Client: The target site includes a tryptophan. What surrounds it, and what are we starting from?

Consultant: It sits in an aromatic pocket of a peptidylprolyl isomerase from Ochrophyta, bordered by loops and several arginines. All structures and binding effects here are computed estimates, untested by experiment.

Target sequence: MRLRAHSQFFISVLPQSKILILSKHTRTGSKPSPGSNVKAHYTGWLDSFNSDKKFDSSYDRSKPFTFRVGTGQVIKGWDECVLDMKVGEKRQVVIPSNLGYGERGAGGIIPGGATLYFEMELLAIA

Starting minibinder: MREEIVKRLKEYLKERGIQFAGDDEELYDIFLDYFNNGTPSNLPYSEEFYDALDELKEEVEKELQ

A model of the two together, with the target as the first chain:
């Protein structure tokens, strides 16, 4: 099942991954190229969007997260999602553990096998 | 010390195939947050990125003993 960027859609990709995209913003601009610096806001949860299991948010720091997309600096689900986004897009994505932190988890905060729920907003391509 | 920390972290990242393109100050701050607080300010770094941070943290901890 595939979502289109101009309305709310679900993207079903490989059996071990599922990206659920909700976007109300229509953009005609370019997506970032691999290797580009980007700025994004995000909030992440362990069990569902807007739940009490928030583990991180750039909004709480009032400072966008800057990273180089497509280079393995961030988890694979982020690289795949952000490379598909246009500036101004906001998405809710569900990242299975094989595109996140696998069986190991991360940082003492993400347990092994965790599905990650992110709301992401691509603010700029630098 | 800052320059050496950044150099070592860049080497560990490169060994794991990671292209970090931020400046040295940013990279140092990521390591410092991880070393002091157990997590960087932004969590979504890759598993390979965290492995590089762990390797350097372990080395620095031994050097301080």
């Amino acid at each position: 099942m595939r979502l289109r960027a101009h309305s709310q859609f679900f993207i079903s990709v490989l059996p071990q991954s599922k990206i659920l995209i909700l976007s109300k913003h229509t953009r005609t601009g370019s997506k970032p190229s691999p290797g580009s610096n980007v700025k994004a806001h995000y909030t992440g949860w362990l069990d569902s969007f807007n739940s009490d299991k928030k583990f991180d948010s750039s909004y709480d720091r009032s400072k966008p997260f800057t990273f180089r997309v497509g280079t393995g600096q961030v988890i694979k689900g982020w690289d795949e999602c952000v490379l598909d986004m246009k500036v101004g897009e906001k998405r809710q994505v569900v990242i299975p553990s094989n595109l996140g932190y696998g069986e190991r988890g991360a940082g003492g905060i993400i347990p092994g096998g965790a599905t990650l729920y992110f709301e992401m907003e691509l603010l700029a391509i630098a | 010390m800052r320059e050496e920390i950044v150099k070592r972290l860049k080497e560990y990242l490169k060994e794991r195939g990671i292209q970090f393109a931020g400046d040295d100050e940013e990279l140092y701050d990521i390591f410092l947050d991880y070393f002091n607080n157990g997590t960087p300010s932004n969590l979504p770094y890759s598993e390979e990125f965290y492995d590089a941070l762990d390797e350097l943290k372990e080395e620095v901890e031994k050097e301080l003993q």

The binder's loop lays Pro44 against that tryptophan, target Trp78. Each mutant is compared with the parent sequence, the best design so far, and its mutations are kept only if it does better.

Client: Binder Gln19 grazes target Arg68, Thr71 and Gln73, while binder Glu47 rests on target Tyr101 and forms a salt bridge with Arg104. Are glutamine 19 to histidine and glutamate 47 to leucine together expected to increase affinity?

Consultant: No real change is expected, so the parent stays. His19 lies against target Arg68 with a backbone hydrogen bond, and Leu47 contacts target Tyr101 and Arg104 without the salt bridge. The effects could be small or could cancel.

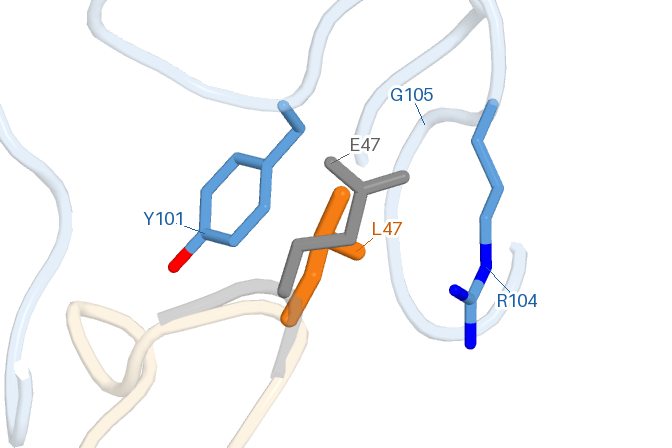
Glutamate 47 to leucine near target Tyr101 and Arg104, with the old side chain gray, the new one orange and target residues blue. Throughout, dashed lines are the polar contacts of just the one model drawn; some don't hold up in repeat predictions, and the text doesn't count them.

Client: Binder Ile18 touches target Gln73. Binder Ser46 hydrogen-bonds to the backbone of target Gly72 and Gln73 and touches Val74. With isoleucine 18 to lysine and serine 46 to tyrosine, does the binder hold on differently?

Consultant: Yes, it is predicted to lose much of its hold, and no reliable binding mode emerges. Tyrosine may be too bulky for serine's place, though the lysine could also contribute.

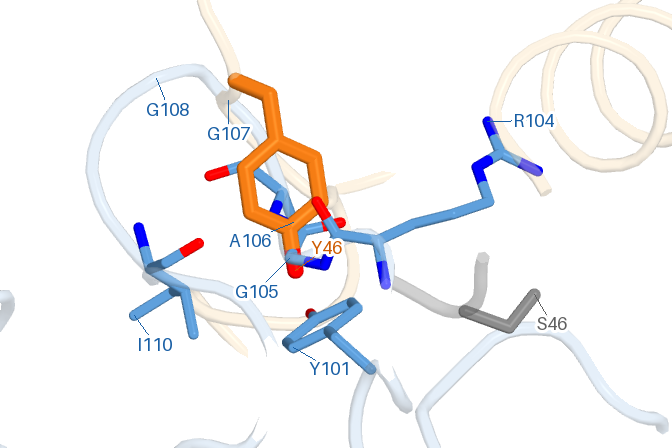
Serine 46 to tyrosine, overlaid on the parent's pose, with target Tyr101, Arg104 and Ile110.

Client: Binder Ser41 makes a backbone hydrogen bond to target Arg61, and Ser46 holds the target's Gly72 loop. Do serine 41 to leucine and serine 46 to glutamate weaken the interaction?

Consultant: Yes, greatly, by prediction, leaving the binder's placement uncertain. Both pairs replace Ser46 with something larger, which suggests limited room without isolating the cause.

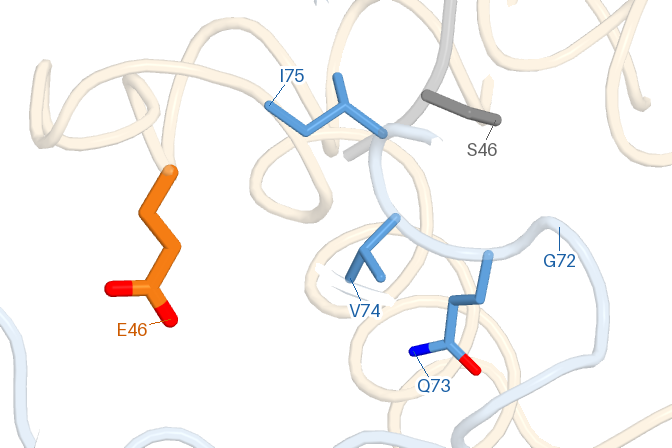
Serine 46 to glutamate, overlaid on the parent's pose, with target Gly72, Gln73 and Val74.

Client: Binder Tyr45 lies against target Phe65 and Gln73, its backbone bonded to Tyr101. What is your best estimate: does tyrosine 45 to methionine strengthen, weaken or preserve binding?

Consultant: Weakens, by this estimate. The backbone bond survives, but both packing contacts go and neighboring hydrogen bonds rearrange. A flat ring probably covers this surface better than a flexible chain.

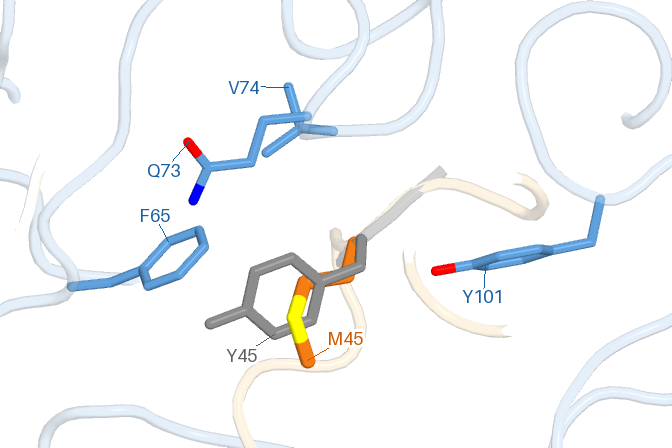
Tyrosine 45 to methionine beside target Phe65, Gln73 and Tyr101.

Client: Binder Tyr45 and Ser46 both contact target Gln73. Is the mutant with tyrosine 45 to isoleucine and serine 46 to proline predicted to bind more strongly?

Consultant: No, it appears far weaker, with no dependable modeled arrangement. The ring is gone, and proline lacks both serine's hydroxyl and a backbone NH, so either mutation could be responsible.

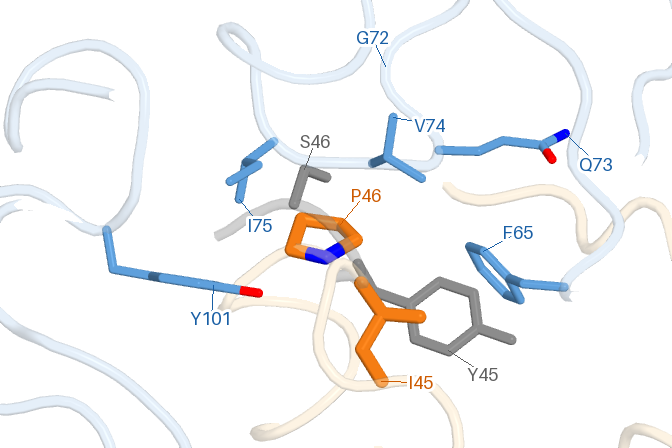
Tyrosine 45 to isoleucine and serine 46 to proline near target Phe65, Gly72 and Gln73.

Client: Back to binder Ile18, on target Gln73. Is isoleucine 18 to histidine expected to increase affinity?

Consultant: No, a decrease is expected. His18 touches target Gly72 instead, and binder Thr39 loses target Ile109. The more polar ring may fit less well against Gln73.

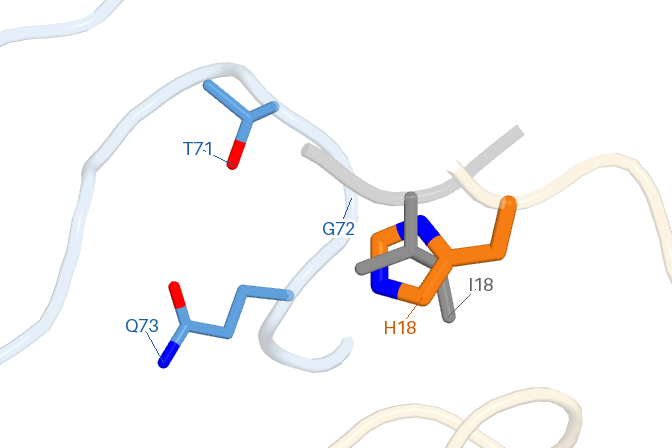
Isoleucine 18 to histidine beside target Thr71, Gly72 and Gln73.

Client: Binder Thr39 leans on target Ile109. If we swap in threonine 39 to isoleucine, does the hold change?

Consultant: Yes, the modeled hold loosens. Ile39 meets target Gly107 instead, and binder Ser41 and Asn42 both lose their hydrogen bonds to target Arg61. The extra bulk seems to displace the loop.

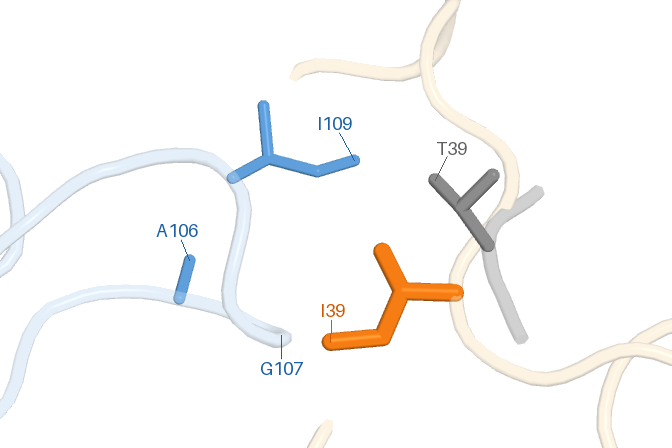
Threonine 39 to isoleucine near target Gly107 and Ile109.

Client: Binder Pro44 nestles among target Tyr42, Phe65 and Trp78, with a backbone bond to Ile75. Binder Phe49 touches target Gln73. Do proline 44 to aspartate and phenylalanine 49 to tyrosine weaken the interaction?

Consultant: Yes, severely in the prediction, which gives no trustworthy complex. Burying a charge among aromatic rings is the likelier problem, although the tyrosine is not tested separately.

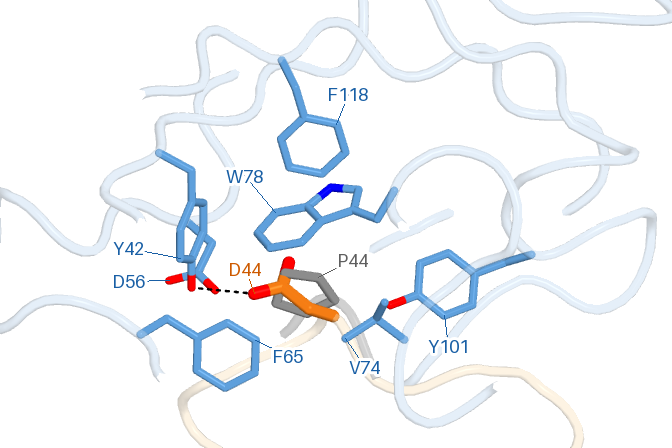
Proline 44 to aspartate among target Tyr42, Phe65, Trp78 and Phe118.

Client: Binder Asn42 hydrogen-bonds to target Tyr42 and Arg61 and touches Phe65, beside the pocket holding Pro44. What is your estimate for asparagine 42 to aspartate with proline 44 to glycine?

Consultant: They weaken binding greatly, by this estimate, and the binder finds no convincing position. Glycine would leave the pocket unfilled, while aspartate brings charge near target Asp56. Either could matter.

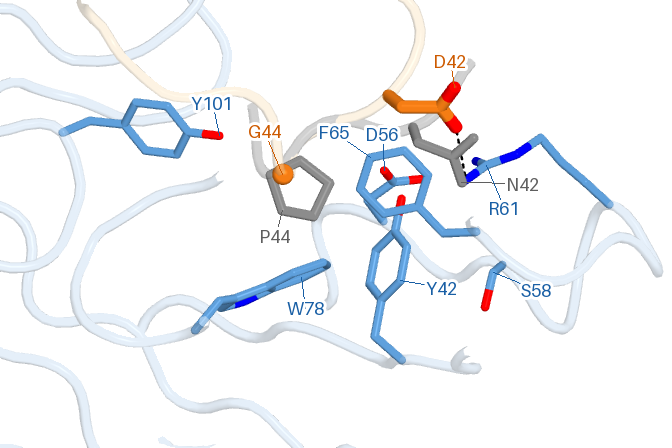
Proline 44 to glycine and asparagine 42 to aspartate near target Tyr42, Asp56, Arg61 and Trp78.

Client: Binder Asp51 forms a salt bridge with target Arg104. Is the aspartate 51 to glutamine mutant predicted to bind more strongly?

Consultant: No, it is predicted to bind more weakly. Gln51 makes no lasting contact, which suggests the negative charge is useful here. Elsewhere, binder Gln19 gains a hydrogen bond to target Arg68, and binder Asn42 loses one to target Tyr42.

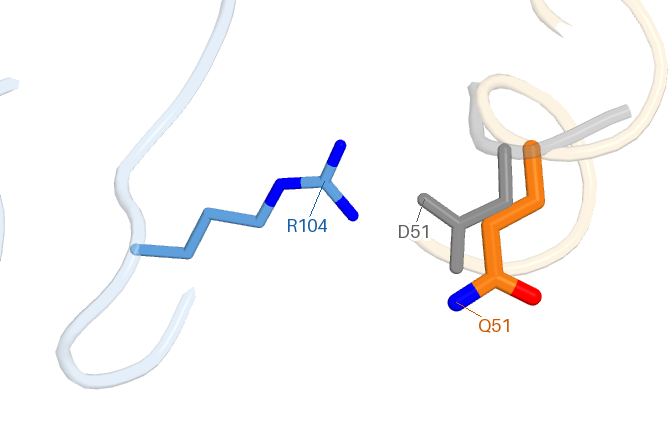
Aspartate 51 to glutamine near target Arg104.

Client: Binder Glu26 only brushes target Thr66, and Glu47 engages target Tyr101 and Arg104. Are glutamate 26 to tyrosine and glutamate 47 to glutamine expected to increase affinity?

Consultant: No, a decrease is expected. Tyr26 makes no stable contact. Gln47 still touches target Arg104 but gives up the salt bridge and Tyr101, a plausible cause that this pair cannot establish.

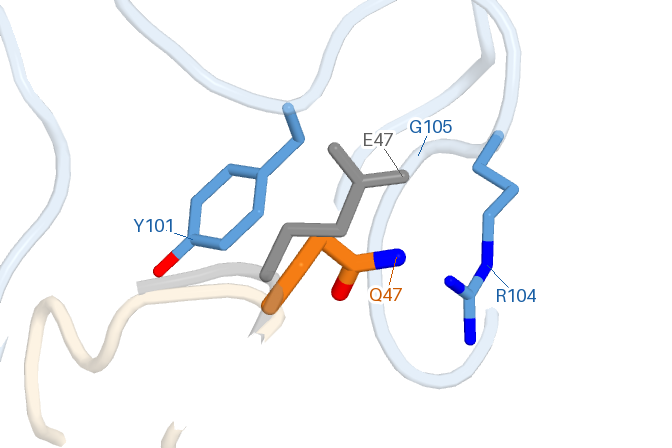
Glutamate 47 to glutamine beside target Tyr101 and Arg104.

Client: Return to binder Asn42, bonded to target Tyr42 and Arg61. With asparagine 42 to glycine, does the binder hold on differently?

Consultant: Yes, less well in the model. Gly42 hardly reaches the target, binder Ser41 loses target Arg61, and binder Leu43 stops packing against target Phe55 and Asp56. Asparagine apparently helps seat its neighbors.

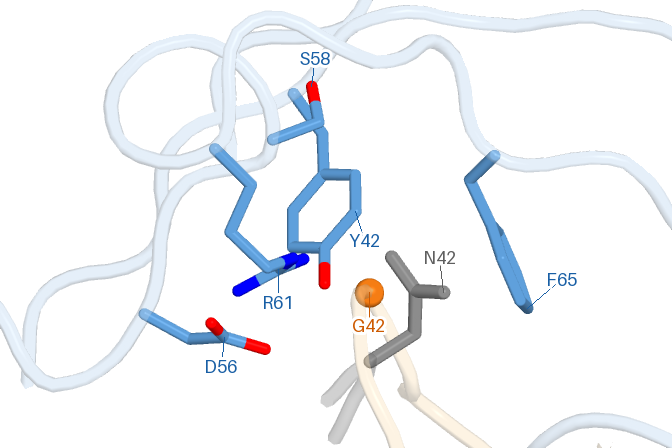
Asparagine 42 to glycine near target Tyr42, Asp56 and Arg61.

Client: Binder Glu47 still contacts target Tyr101 and Arg104. Does glutamate 47 to leucine alone weaken the interaction?

Consultant: No, the predicted interaction tightens, and this becomes the parent sequence. Leu47 lies against both target residues. Nonpolar contact with the tyrosine ring and arginine's long chain seems to outweigh the salt bridge, while binder Asp51 still supplies a charge. His19 may have masked this gain earlier.

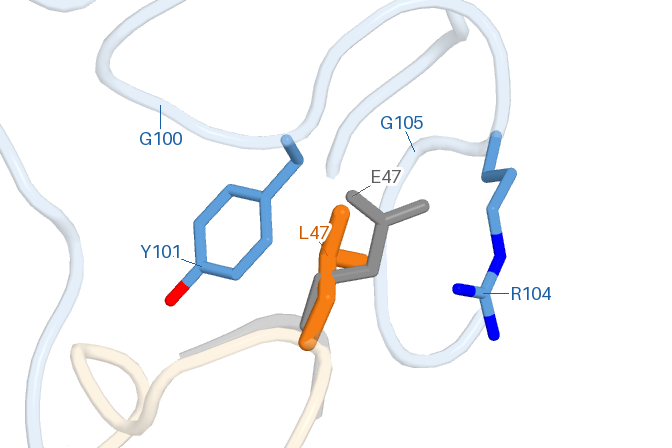
Glutamate 47 to leucine beside target Gly100, Tyr101 and Arg104.

Client: Binder Pro44 occupies the pocket of target Tyr42, Phe65 and Trp78. What is your estimate for proline 44 to valine?

Consultant: It strengthens binding, by this estimate, and joins Leu47 in the parent. Val44 keeps proline's contacts, reaches target Phe118 and adds a backbone hydrogen bond to target Tyr101. Binder Tyr50 also gains target Ala106. Valine probably fills the pocket more fully, even though this enzyme family acts on proline.

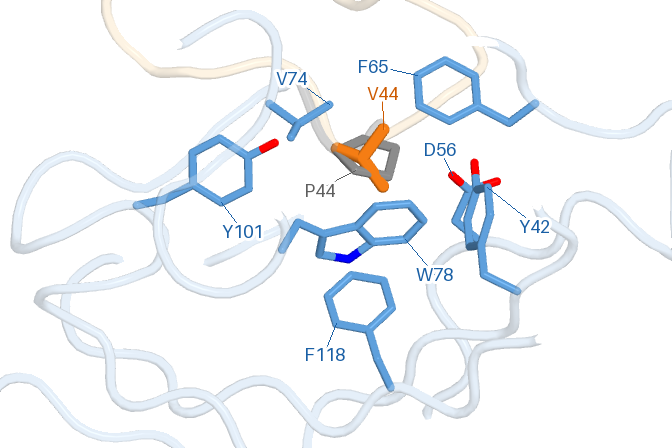
Proline 44 to valine among target Tyr42, Phe65, Trp78 and Phe118.

Client: Binder Asn42 bonds to target Tyr42 and Arg61, and Leu47 covers target Tyr101 and Arg104. Is the mutant with asparagine 42 to glycine and leucine 47 to lysine predicted to bind more strongly?

Consultant: No, the prediction is far weaker binding. Gly42 makes only glancing contacts, and Lys47 leaves target Tyr101 while putting positive charge beside Arg104. A new salt bridge from binder Asp54 to that arginine does not compensate. Glycine was unfavorable before, and lysine may add to the cost.

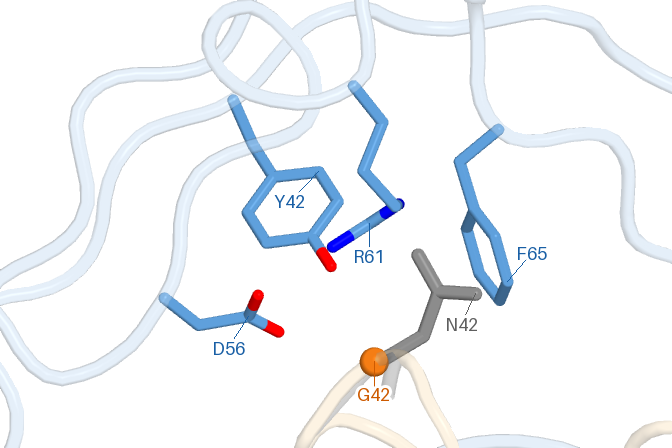
Asparagine 42 to glycine with target Tyr42, Asp56, Arg61 and Phe65.

Client: Binder Leu43 packs against target Phe55, Asp56 and Ile109, with backbone bonds to Asp56 and Tyr101. Is leucine 43 to isoleucine expected to increase affinity?

Consultant: No, a large decrease is expected. Ile43 keeps all those contacts and adds target Ile110, so the contacts do not explain it. Branching next to the backbone might strain the loop.

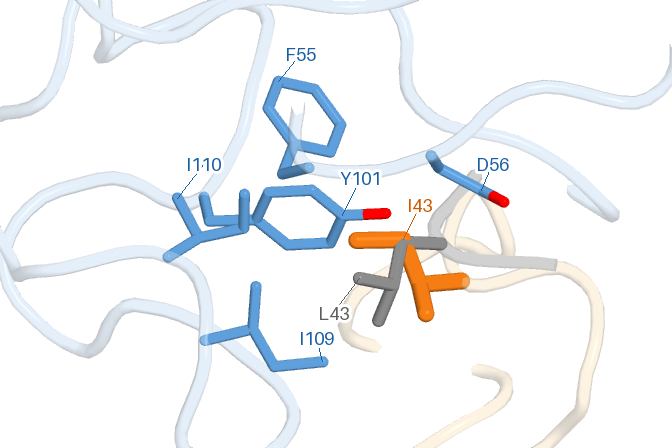
Leucine 43 to isoleucine among target Phe55, Asp56, Ile109 and Ile110.

Client: Binder Leu47 rests on target Tyr101 and Arg104. If we swap in leucine 47 to alanine, does the hold change?

Consultant: Yes, much of the predicted hold is lost. Ala47 scarcely reaches target Tyr101, and binder Asn42 loses its bond to target Arg61. Position 47 seems to need size as well as nonpolar character.

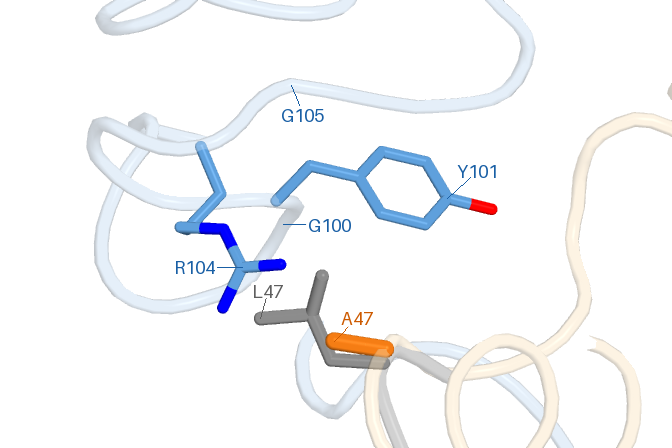
Leucine 47 to alanine beside target Tyr101 and Arg104.

Client: Binder Phe20 touches target Gln73, while binder Asp23 has no regular contact. Do phenylalanine 20 to isoleucine and aspartate 23 to serine weaken the interaction?

Consultant: No, the modeled interaction tightens, and both are kept. Ile20 retains target Gln73 and adds a backbone hydrogen bond to Arg68. Ser23 makes no lasting contact, and binder Asn42 loses its bond to target Arg61. The smaller residue at 20 may let the loop settle closer, but neither mutation can be credited alone.

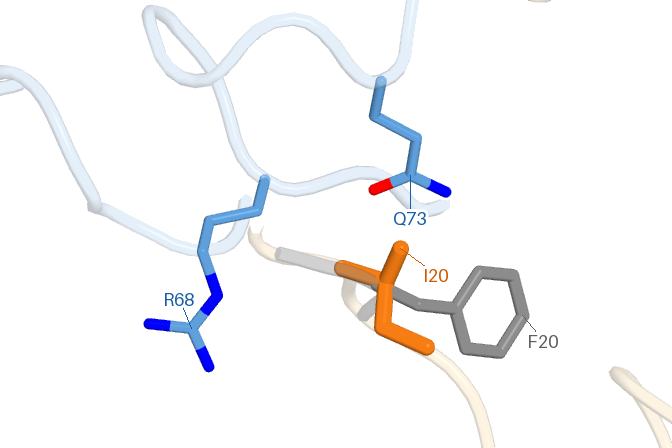
Phenylalanine 20 to isoleucine beside target Arg68 and Gln73.

Client: Which design is best overall?

Consultant: That last mutant, carrying Ile20, Ser23, Val44 and Leu47. It is predicted to bind far better than the start, with a confidently modeled interface.

Final sequence: MREEIVKRLKEYLKERGIQIAGSDEELYDIFLDYFNNGTPSNLVYSLEFYDALDELKEEVEKELQ

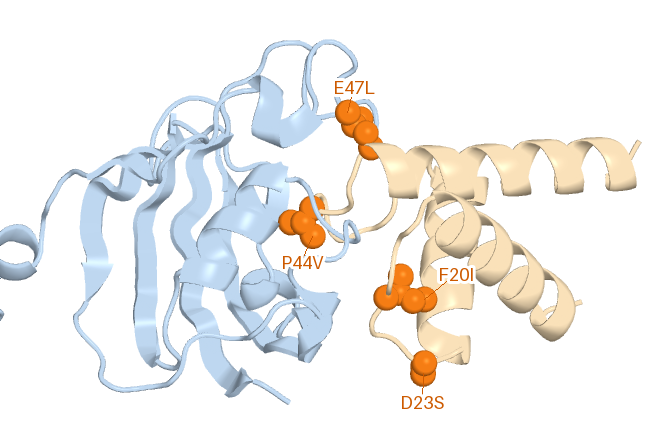
The final complex, with the target pale blue, the binder pale orange and side chains that differ from the start as orange spheres.

Client: So what does this target want from a binder?

Consultant: The predictions favor an interface centered on binder positions 42 to 47. They favor a compact nonpolar valine at 44 in the target's Trp78 pocket, flanked by leucine at 43 against target Phe55 and an aromatic ring at 45 against target Phe65. Asparagine at 42 and, less certainly, serine at 46 supply hydrogen bonds. Leucine at 47 covers target Tyr101, and an acidic residue at 51 pairs with target Arg104. At the edges, they favor threonine at 39, isoleucine at 18 and possibly isoleucine at 20.

Single mutations argue against glycine at 42, isoleucine at 39 or 43, histidine at 18, methionine at 45, alanine at 47 and losing the charge at 51. Paired mutations suggest also avoiding aspartate or glycine at 44, bulk or proline at 46, and glutamine or lysine at 47.